Side-chain changes in an antibody Fv modelled against a DUF5069 domain-containing protein

Target, a DUF5069 domain-containing protein from the Terrabacteria group: MICLAGLLPVASNATIGAQEDTPMDLTKGPPRSPYDKLGDIVFLPRSIDKMRAHLASTAGEYNARTGYSVQLFEFLGLTADEFEAIVGAHADDNRVLAAIQERAPRSTAEIEAFNERAINRSPQDEAGWQRHRGMLEAIGQGHRKDITTMFDRLDLDDGREVPQRS

Starting Fv: VH: EVQLVESGGGLVQPGRSLRLSCAASGFTFEYGTLHWVRQAPGKGLEWVSGIDYDGTTLGYADSVKGRFTISRDNAKNSLYLQMNSLRAEDTALYYCAKENANATGYSFALGVWGQGTMVTVSS VL: DIQMTQSPSSVSASVGDRVTITCRATQGIKEFLAWYQQKPGKAPKLLIYAADSLQSGVPSRFSGSGSGTDFTLTISSLQPEDFATYYCQQYKSNKYTFGGGTKVEIK

This is the structural model for those sequences.
Amino acid sequence: MICLAGLLPVASNATIGAQEDTPMDLTKGPPRSPYDKLGDIVFLPRSIDKMRAHLASTAGEYNARTGYSVQLFEFLGLTADEFEAIVGAHADDNRVLAAIQERAPRSTAEIEAFNERAINRSPQDEAGWQRHRGMLEAIGQGHRKDITTMFDRLDLDDGREVPQRS
Amino acid sequence: EVQLVESGGGLVQPGRSLRLSCAASGFTFEYGTLHWVRQAPGKGLEWVSGIDYDGTTLGYADSVKGRFTISRDNAKNSLYLQMNSLRAEDTALYYCAKENANATGYSFALGVWGQGTMVTVSS
Amino acid sequence: DIQMTQSPSSVSASVGDRVTITCRATQGIKEFLAWYQQKPGKAPKLLIYAADSLQSGVPSRFSGSGSGTDFTLTISSLQPEDFATYYCQQYKSNKYTFGGGTKVEIK
Repeated sequence: MICLAGLLPVASNATIGAQEDTPMDLTKGPPRSPYDKLGDIVFLPRSIDKMRAHLASTAGEYNARTGYSVQLFEFLGLTADEFEAIVGAHADDNRVLAAIQERAPRSTAEIEAFNERAINRSPQDEAGWQRHRGMLEAIGQGHRKDITTMFDRLDLDDGREVPQRS
Repeated sequence: EVQLVESGGGLVQPGRSLRLSCAASGFTFEYGTLHWVRQAPGKGLEWVSGIDYDGTTLGYADSVKGRFTISRDNAKNSLYLQMNSLRAEDTALYYCAKENANATGYSFALGVWGQGTMVTVSS
Repeated sequence: DIQMTQSPSSVSASVGDRVTITCRATQGIKEFLAWYQQKPGKAPKLLIYAADSLQSGVPSRFSGSGSGTDFTLTISSLQPEDFATYYCQQYKSNKYTFGGGTKVEIK
């Protein structure tokens, strides 16, 4: 039996009555990878997970209103409060995306520019490298001298495998 | 409206230091990505440096790397450029600029510019 | 670093003329290209971003095209207020670079 989002359930689908599956609980596992996309926009799934966990009081040590989510909000033309309101109003990612796009549509070129900068973000001065190295050391990954980007560090910090980078 | 006002320029001898400031208003400063761009008299535009929302530096032009330091103070809505070991070729009008973001469009292009502050490095 | 080469360095034109300015990058920059207008004694003004997207408030006689390494700014019917210097700029990399500029002068 195949149950797709947005389709009427078959007769055996009594266990999937609500649109919302399980509340996001970031005390039990990480949000989606910063590389994950929604509407072709990186980091957006991750920020939605953090905000859902915030609204459910299950964010743990994750903060939905800080870090690179700030740059995502700037890109989306939203404040943190507006992003929270949109996420709180919709249990479904595609409805969150549609609400964002209705307020401030972004072209393919704009999305590509945001994604390129986000994916390639790395320290550019000694203070930044010291923070980056310190974060890797704190998670037992200080030997990974090939990890130079924020996205790869976030994946390692969340316990995901990151391939050896050249 | 978004406004950027540079200050701190002046006449300075080679080898000395100078600090430029850019006072910003009309936007949520801690969300903005800001840049310094310079223009020598009668010459074209040269990017100097940029800094993102949390103070992470985007980089430096090779001509200034190791001598100039970009910084920001979000509590004061201000961008800075510390210029050390100044040379005659650093003589330029220094602009503060902000990346473009609004409901109708977003880009890393420089949508808002200040009037510039003149730096002259001369014996 | 990515270098930007503009041509021509200057152009003499009459009001009503079509003016075309080109910009070439030493490496592929996709669509991450902006065009600026600068009048004497004034700060630059953003005209075009993302190679072909018109900045709000910019007249429709300005248009941009291109991708990869070759880009064009076109003024379809030159107006007196368009006499200025025009710069292209790549933002593919964190190290922004500008073209050398094209001065558009009245004939």

Numbering is sequential along each chain. Antibody residues carry the prefix VH or VL, and residues without a prefix belong to the target. Every structure here is a model, and every statement about binding is a prediction drawn from that model rather than a measurement.

The site is largely helical, with adjoining loops. One stretch, from Gly67 to Thr79, faces VH Tyr31 and VH Tyr53. A helix bearing Glu110, Glu112, Ala113, Phe114, Glu116 and Arg117 meets CDR-H3 and VL, while a loop carrying Arg121, Gln124 and Asp125 meets CDR-H2. In the starting model, VH Asp52 and VH Asp54 form salt bridges with Arg121, VH Glu99 with Arg117, and VL Lys30 and VL Lys92 with Glu116. Each trial is made on the running best and compared with it, beginning with the starting Fv.

Trial 1. VH Thr57Asp is predicted to be neutral. The threonine, in CDR-H2, rests against Gln124 and hydrogen bonds to Asp125. The aspartate gives up these contacts for a salt bridge with Arg121. Elsewhere, VH Thr56 loses its packing against Arg121, and hydrogen bonds appear from VH Tyr106 to Gln71 and from the VL Tyr91 backbone to Arg117. Arg121 already has acidic partners, so another may add little. The change is not kept.

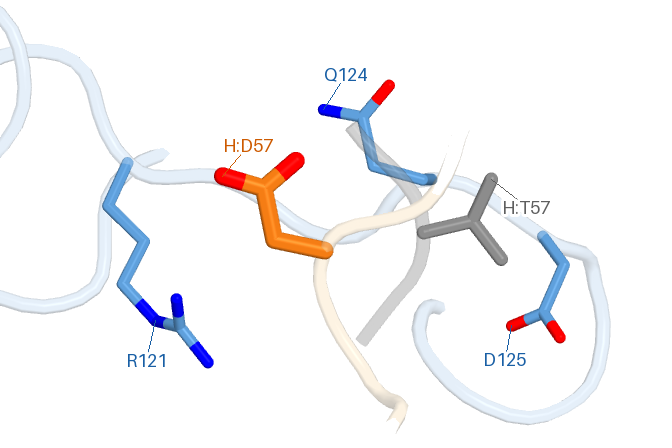
VH Thr57Asp beside Arg121, Gln124 and Asp125, with the old side chain in gray, the new one in orange and target residues in blue. Here and below, any dashes link polar atoms that lie close in one sampled model; the text goes by what most predictions agree on, which may be fewer bonds.

Trial 2. VH Tyr53Leu/Ala103Gly leaves predicted binding about the same. In CDR-H2, the tyrosine hydrogen bonds to the backbone of Gly67 and Tyr68 and lies against these residues, Val70 and Gln71. Leucine cannot make those bonds, but keeps Val70 and Gln71 and reaches Glu74. In CDR-H3, the alanine only grazes Ala104, Pro105 and Arg106, and the glycine only Arg106. New hydrogen bonds from VH Asp52 to Gln71 and from VL Asn94 to Arg117 may offset the losses. Neither change is carried forward.

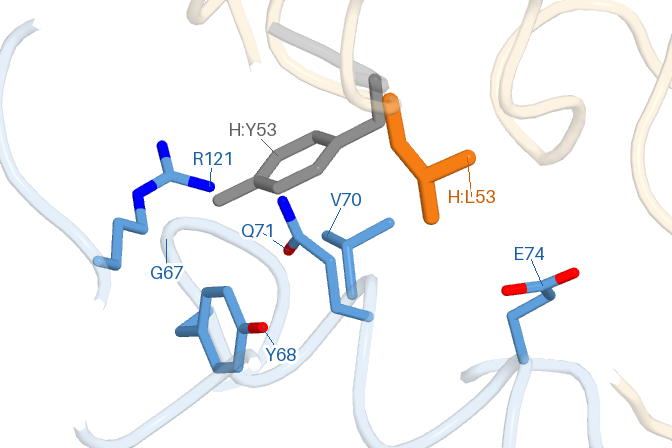
VH Tyr53Leu with Gly67, Tyr68, Val70, Gln71, Glu74 and Arg121.

Trial 3. With VL Tyr96Arg, the Fv is predicted to bind more weakly. This CDR-L3 tyrosine hydrogen bonds to Arg117, whereas the arginine sets a positive charge close to that of Arg117. Repulsion between the two is the likely cost, and a new hydrogen bond from VH Thr33 to Gln71 does not make up for it. The tyrosine stays.

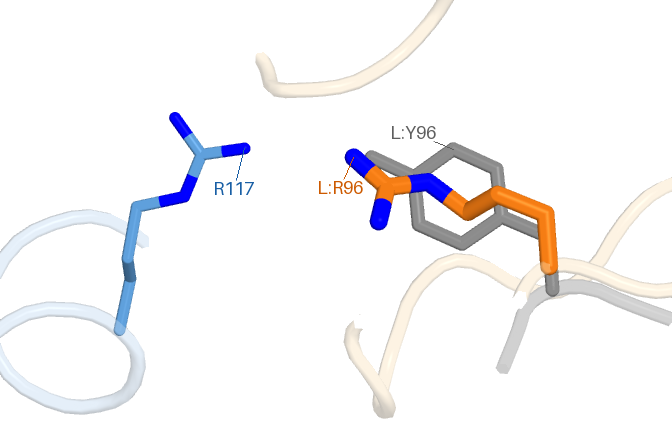
VL Tyr96Arg and the target's Arg117.

Trial 4. The predicted effect of VL Ala50Pro is strongly negative. The alanine, in CDR-L2, makes only glancing contact with Ala109, and with proline the complex can no longer be modelled with confidence. So slight a contact does not explain the loss. Proline restricts the backbone and removes its amide hydrogen, so it may distort the loop beside VL Tyr49, which engages Glu110. The change is discarded.

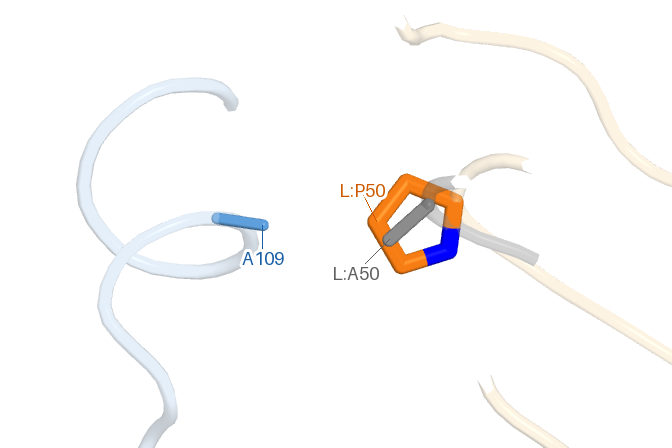
VL Ala50Pro near Ala109 of the target.

Trial 5. VH Leu58Ala/VL Tyr49Ser is predicted to be deleterious. The CDR-H2 leucine only brushes Arg117 and Gln124, and the alanine only Gln124. The framework tyrosine lies against Glu110 and hydrogen bonds to it, while the much shorter serine makes no consistent contact with the target. In CDR-H2, VH Thr57 also switches its hydrogen bond from Asp125 to Arg121 and VH Thr56 loses its packing there; VH Thr33 gains a bond to Gln71. Losing the Glu110 contact is a plausible cause, but the two changes are not tested separately. Both are dropped.

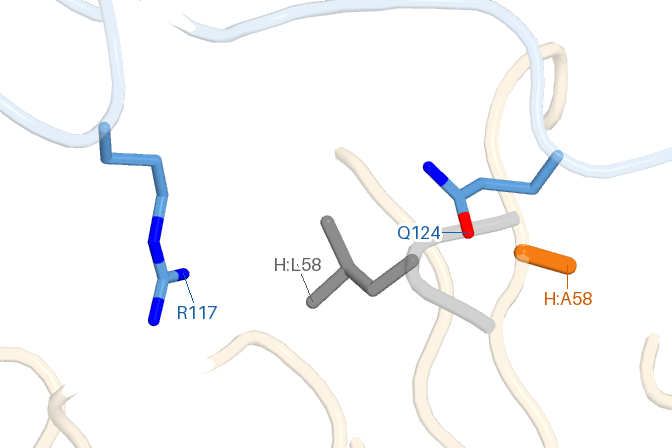
VH Leu58Ala with Arg117 and Gln124.

Trial 6. For VH Thr33Val the predicted effect is negative. The CDR-H1 threonine sits at the edge of contact with Gln71 and Arg117, and the valine variant yields no reliable binding geometry. Valine is nearly the same shape but has a methyl group in place of the hydroxyl. That hydroxyl may suit the polar surroundings or support the loop, although the light contacts do not settle the matter. Threonine is retained.

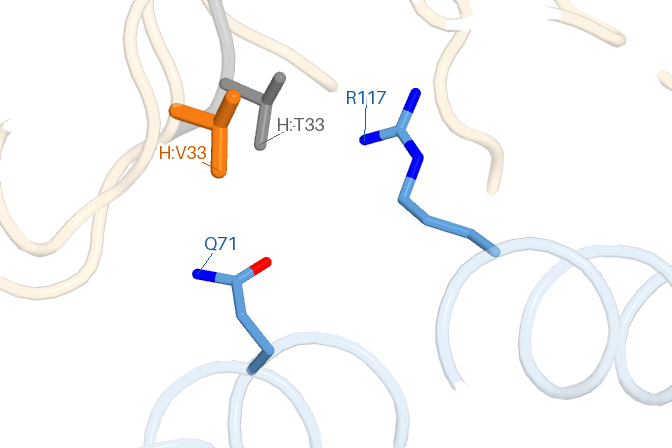
VH Thr33Val with Gln71 and Arg117.

Trial 7. VH Tyr53Trp makes no appreciable difference to predicted binding. Tryptophan covers Tyr68, Val70 and Gln71, but loses the contact with Gly67 and the tyrosine's hydrogen bonds to the target backbone. As in trial 2, those bonds appear dispensable when the side chain still lies over Val70 and Gln71. The running best remains the starting Fv.

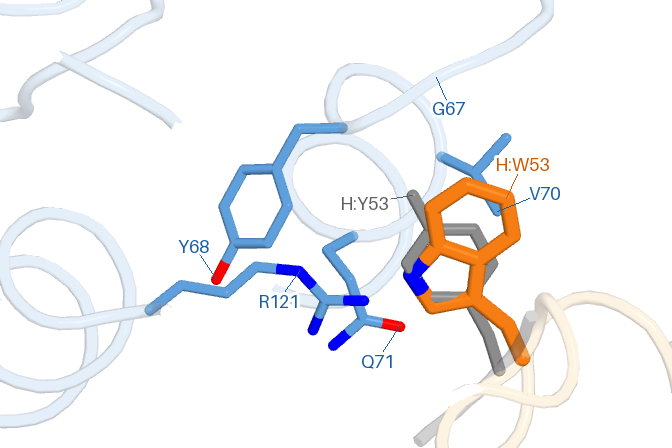
VH Tyr53Trp with Gly67, Tyr68, Val70, Gln71 and Arg121.

Trial 8. The VH Thr56Tyr/Ala103Pro variant is predicted to bind more tightly. In CDR-H2, the threonine touches and hydrogen bonds to Arg121, whereas the larger tyrosine spreads across Arg121, Ser122 and Pro123. In CDR-H3, the alanine's marginal contacts give way to a hydrogen bond between the proline's backbone and Arg106. VL Asn94 also gains a hydrogen bond to Arg117. The aromatic ring may bury more of the target loop and the proline may steady CDR-H3, but neither change can be credited alone. Both enter the new running best.

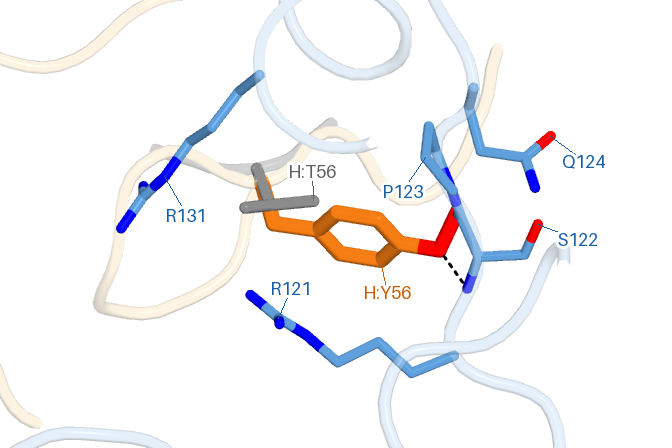
VH Thr56Tyr with Arg121, Ser122, Pro123, Gln124 and Arg131.

Trial 9. VH Asn102Thr is predicted to be neutral. Both asparagine and threonine at this CDR-H3 position hydrogen bond to Arg106 through their backbone. Such a bond needs no particular side chain, which probably explains why one small polar residue can stand in for another. The change is not adopted.

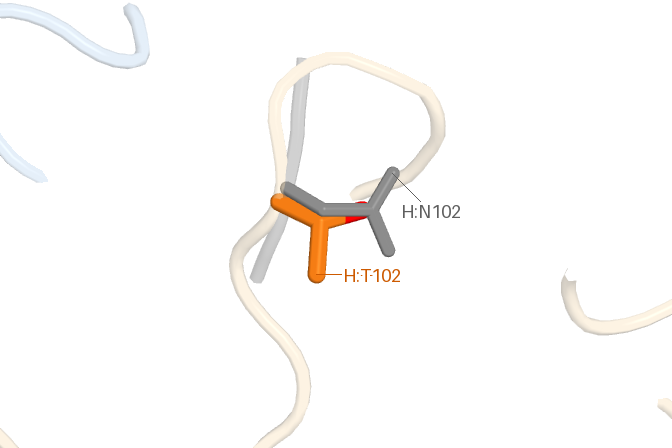
VH Asn102Thr, with no target residue near enough to be drawn.

Trial 10. Predicted binding is essentially unchanged by VH Thr57Val. Removing the hydroxyl removes the hydrogen bond to Asp125, and the valine only skims Gln124 and Asp125. Together with trial 1, this suggests that the bond contributes little, perhaps because water can satisfy these groups about as well. The running best keeps its threonine.

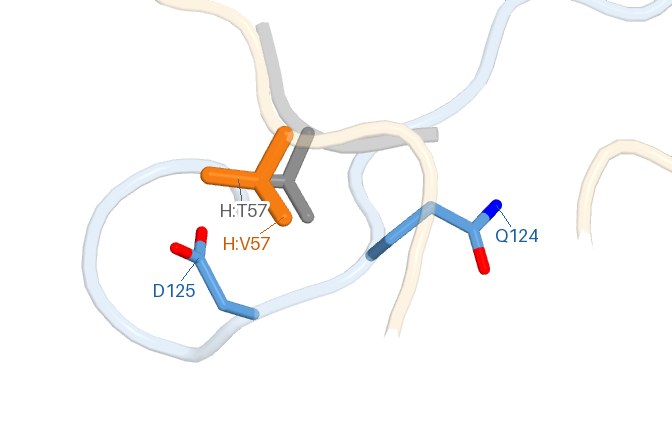
VH Thr57Val beside Gln124 and Asp125.

Trial 11. The predicted effect of VH Tyr53Gln is negligible. Glutamine loses the contacts with Gly67 and Tyr68, including the bonds to their backbone, but still lies against Val70 and Gln71 and forms hydrogen bonds to Gln71 and Glu74. VL Glu31 also comes to rest against Ala109. Contact with Val70 and Gln71 is common to every residue tried here, and aromatic, aliphatic and polar side chains all seem able to supply it. The change is set aside.

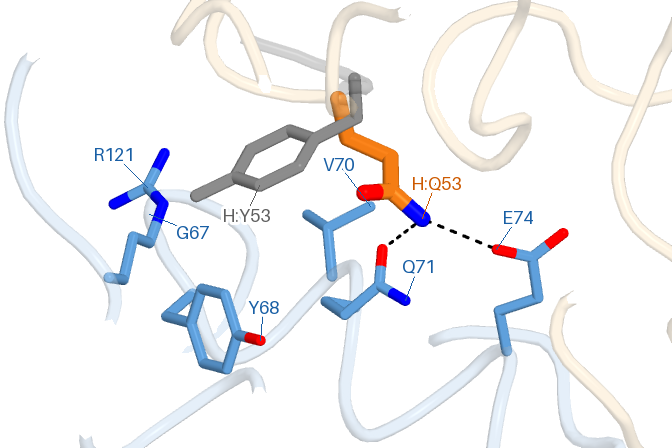
VH Tyr53Gln with Gly67, Tyr68, Val70, Gln71, Glu74 and Arg121.

Trial 12. VL Tyr96Phe is predicted to be beneficial. Without the hydroxyl, the hydrogen bond to Arg117 disappears and the ring only just reaches that residue. VH Tyr106 also loses its packing against Glu74, so the contacts do not account for the gain. One possibility is that Arg117, already partnered by VH Glu99 and VL Asn94, is better served by an uncharged, nonpolar neighbor, which would also fit the weaker predicted binding with arginine in trial 3. The phenylalanine joins the running best.

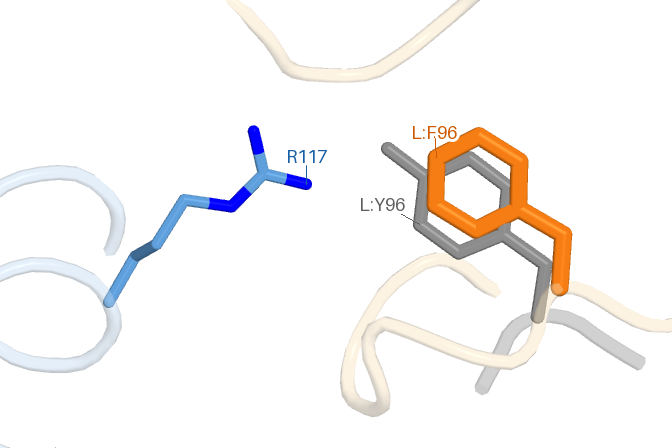
VL Tyr96Phe and the target's Arg117.

Trial 13. VH Thr33Asp/VL Phe32Pro is predicted to be strongly deleterious. Beforehand, the threonine lightly contacts Gln71, Glu74 and Arg117, and the CDR-L1 phenylalanine lies against Glu112 and Ala113. Afterwards, the Fv cannot be placed on the target with confidence. Aspartate could bring a negative charge near Glu74, while proline removes the aromatic ring and may bend CDR-L1. Trial 6 suggests that the threonine is sensitive to replacement, but either change could be responsible here. Neither is kept.

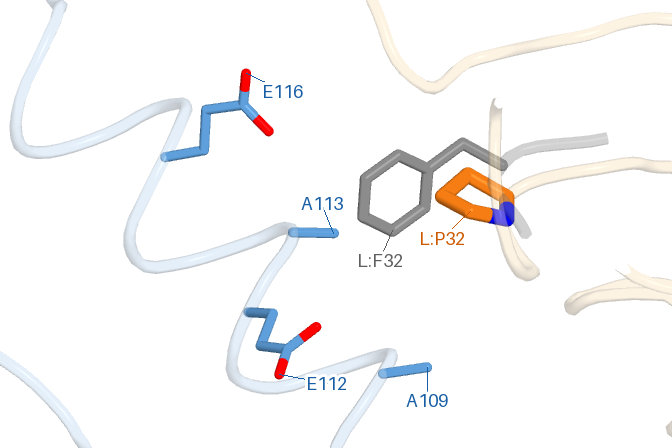
VL Phe32Pro with Ala109, Glu112, Ala113 and Glu116.

Trial 14. With VH Phe108Leu, the Fv is predicted to bind more tightly. The CDR-H3 phenylalanine contacts Ala113 and Arg117, and the leucine keeps only Arg117. Elsewhere, VH Tyr31 gains packing against Glu74 and VL Tyr49 regains its packing and hydrogen bond with Glu110, while VH Tyr56 loses a hydrogen bond to the Ser122 backbone. The smaller, still hydrophobic side chain may let the surrounding residues settle more closely on the target. The change is carried forward.

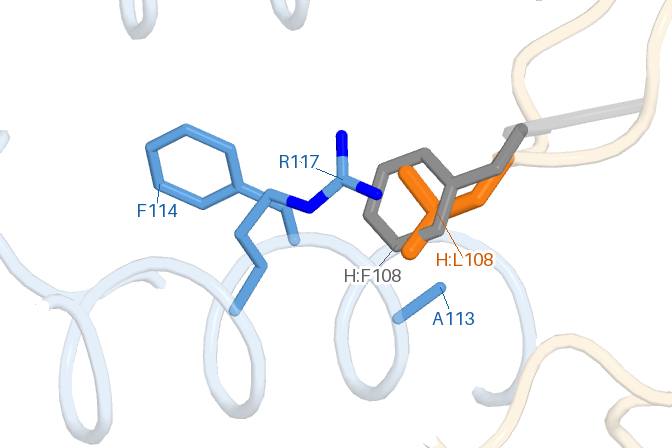
VH Phe108Leu with Ala113, Phe114 and Arg117.

The best design overall carries VH Thr56Tyr/Ala103Pro/Phe108Leu and VL Tyr96Phe. It is predicted to bind much more tightly than the starting Fv, and its interface is modelled with confidence.

Final Fv: VH: EVQLVESGGGLVQPGRSLRLSCAASGFTFEYGTLHWVRQAPGKGLEWVSGIDYDGYTLGYADSVKGRFTISRDNAKNSLYLQMNSLRAEDTALYYCAKENANPTGYSLALGVWGQGTMVTVSS VL: DIQMTQSPSSVSASVGDRVTITCRATQGIKEFLAWYQQKPGKAPKLLIYAADSLQSGVPSRFSGSGSGTDFTLTISSLQPEDFATYYCQQYKSNKFTFGGGTKVEIK

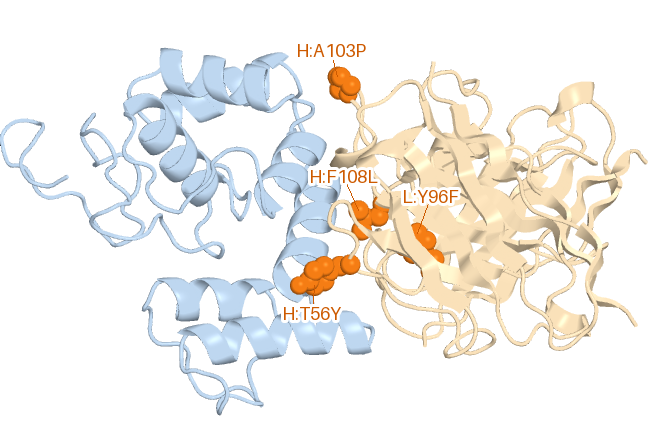
The final complex, with the target in pale blue, the Fv in pale orange and the side chains that differ from the start as orange spheres.

For this target, the predictions favor a binder that combines complementary charges with aromatic cover of the helices. In the final model, VH Asp52 and VH Asp54 pair with Arg121, the latter also with Arg131, and VH Glu99 pairs with Arg117. VH Lys98 meets Glu74, and VL Lys30 and VL Lys92 meet Glu116. VH Tyr31 covers Val70, Phe73 and Glu74, and VH Tyr106 covers Phe75, Arg106, Glu110 and Phe114. None of these binder residues is varied, so their roles rest on the modelled contacts alone.

Among the positions tested, the predictions favor nonpolar side chains around Arg117, with leucine at VH 108 and phenylalanine at VL 96. They also favor tyrosine at VH 56, over Arg121 and Arg131, together with proline at VH 103. VH 53 accepts varied side chains that reach Val70 and Gln71, and VH 57 and VH 102 tolerate the replacements tried. Threonine at VH 33 is best kept, as probably are the rings of VL Phe32 and VL Tyr49, though each ring is removed only alongside another change. The predictions argue against proline at VL 50 and against a positive charge at VL 96, next to Arg117.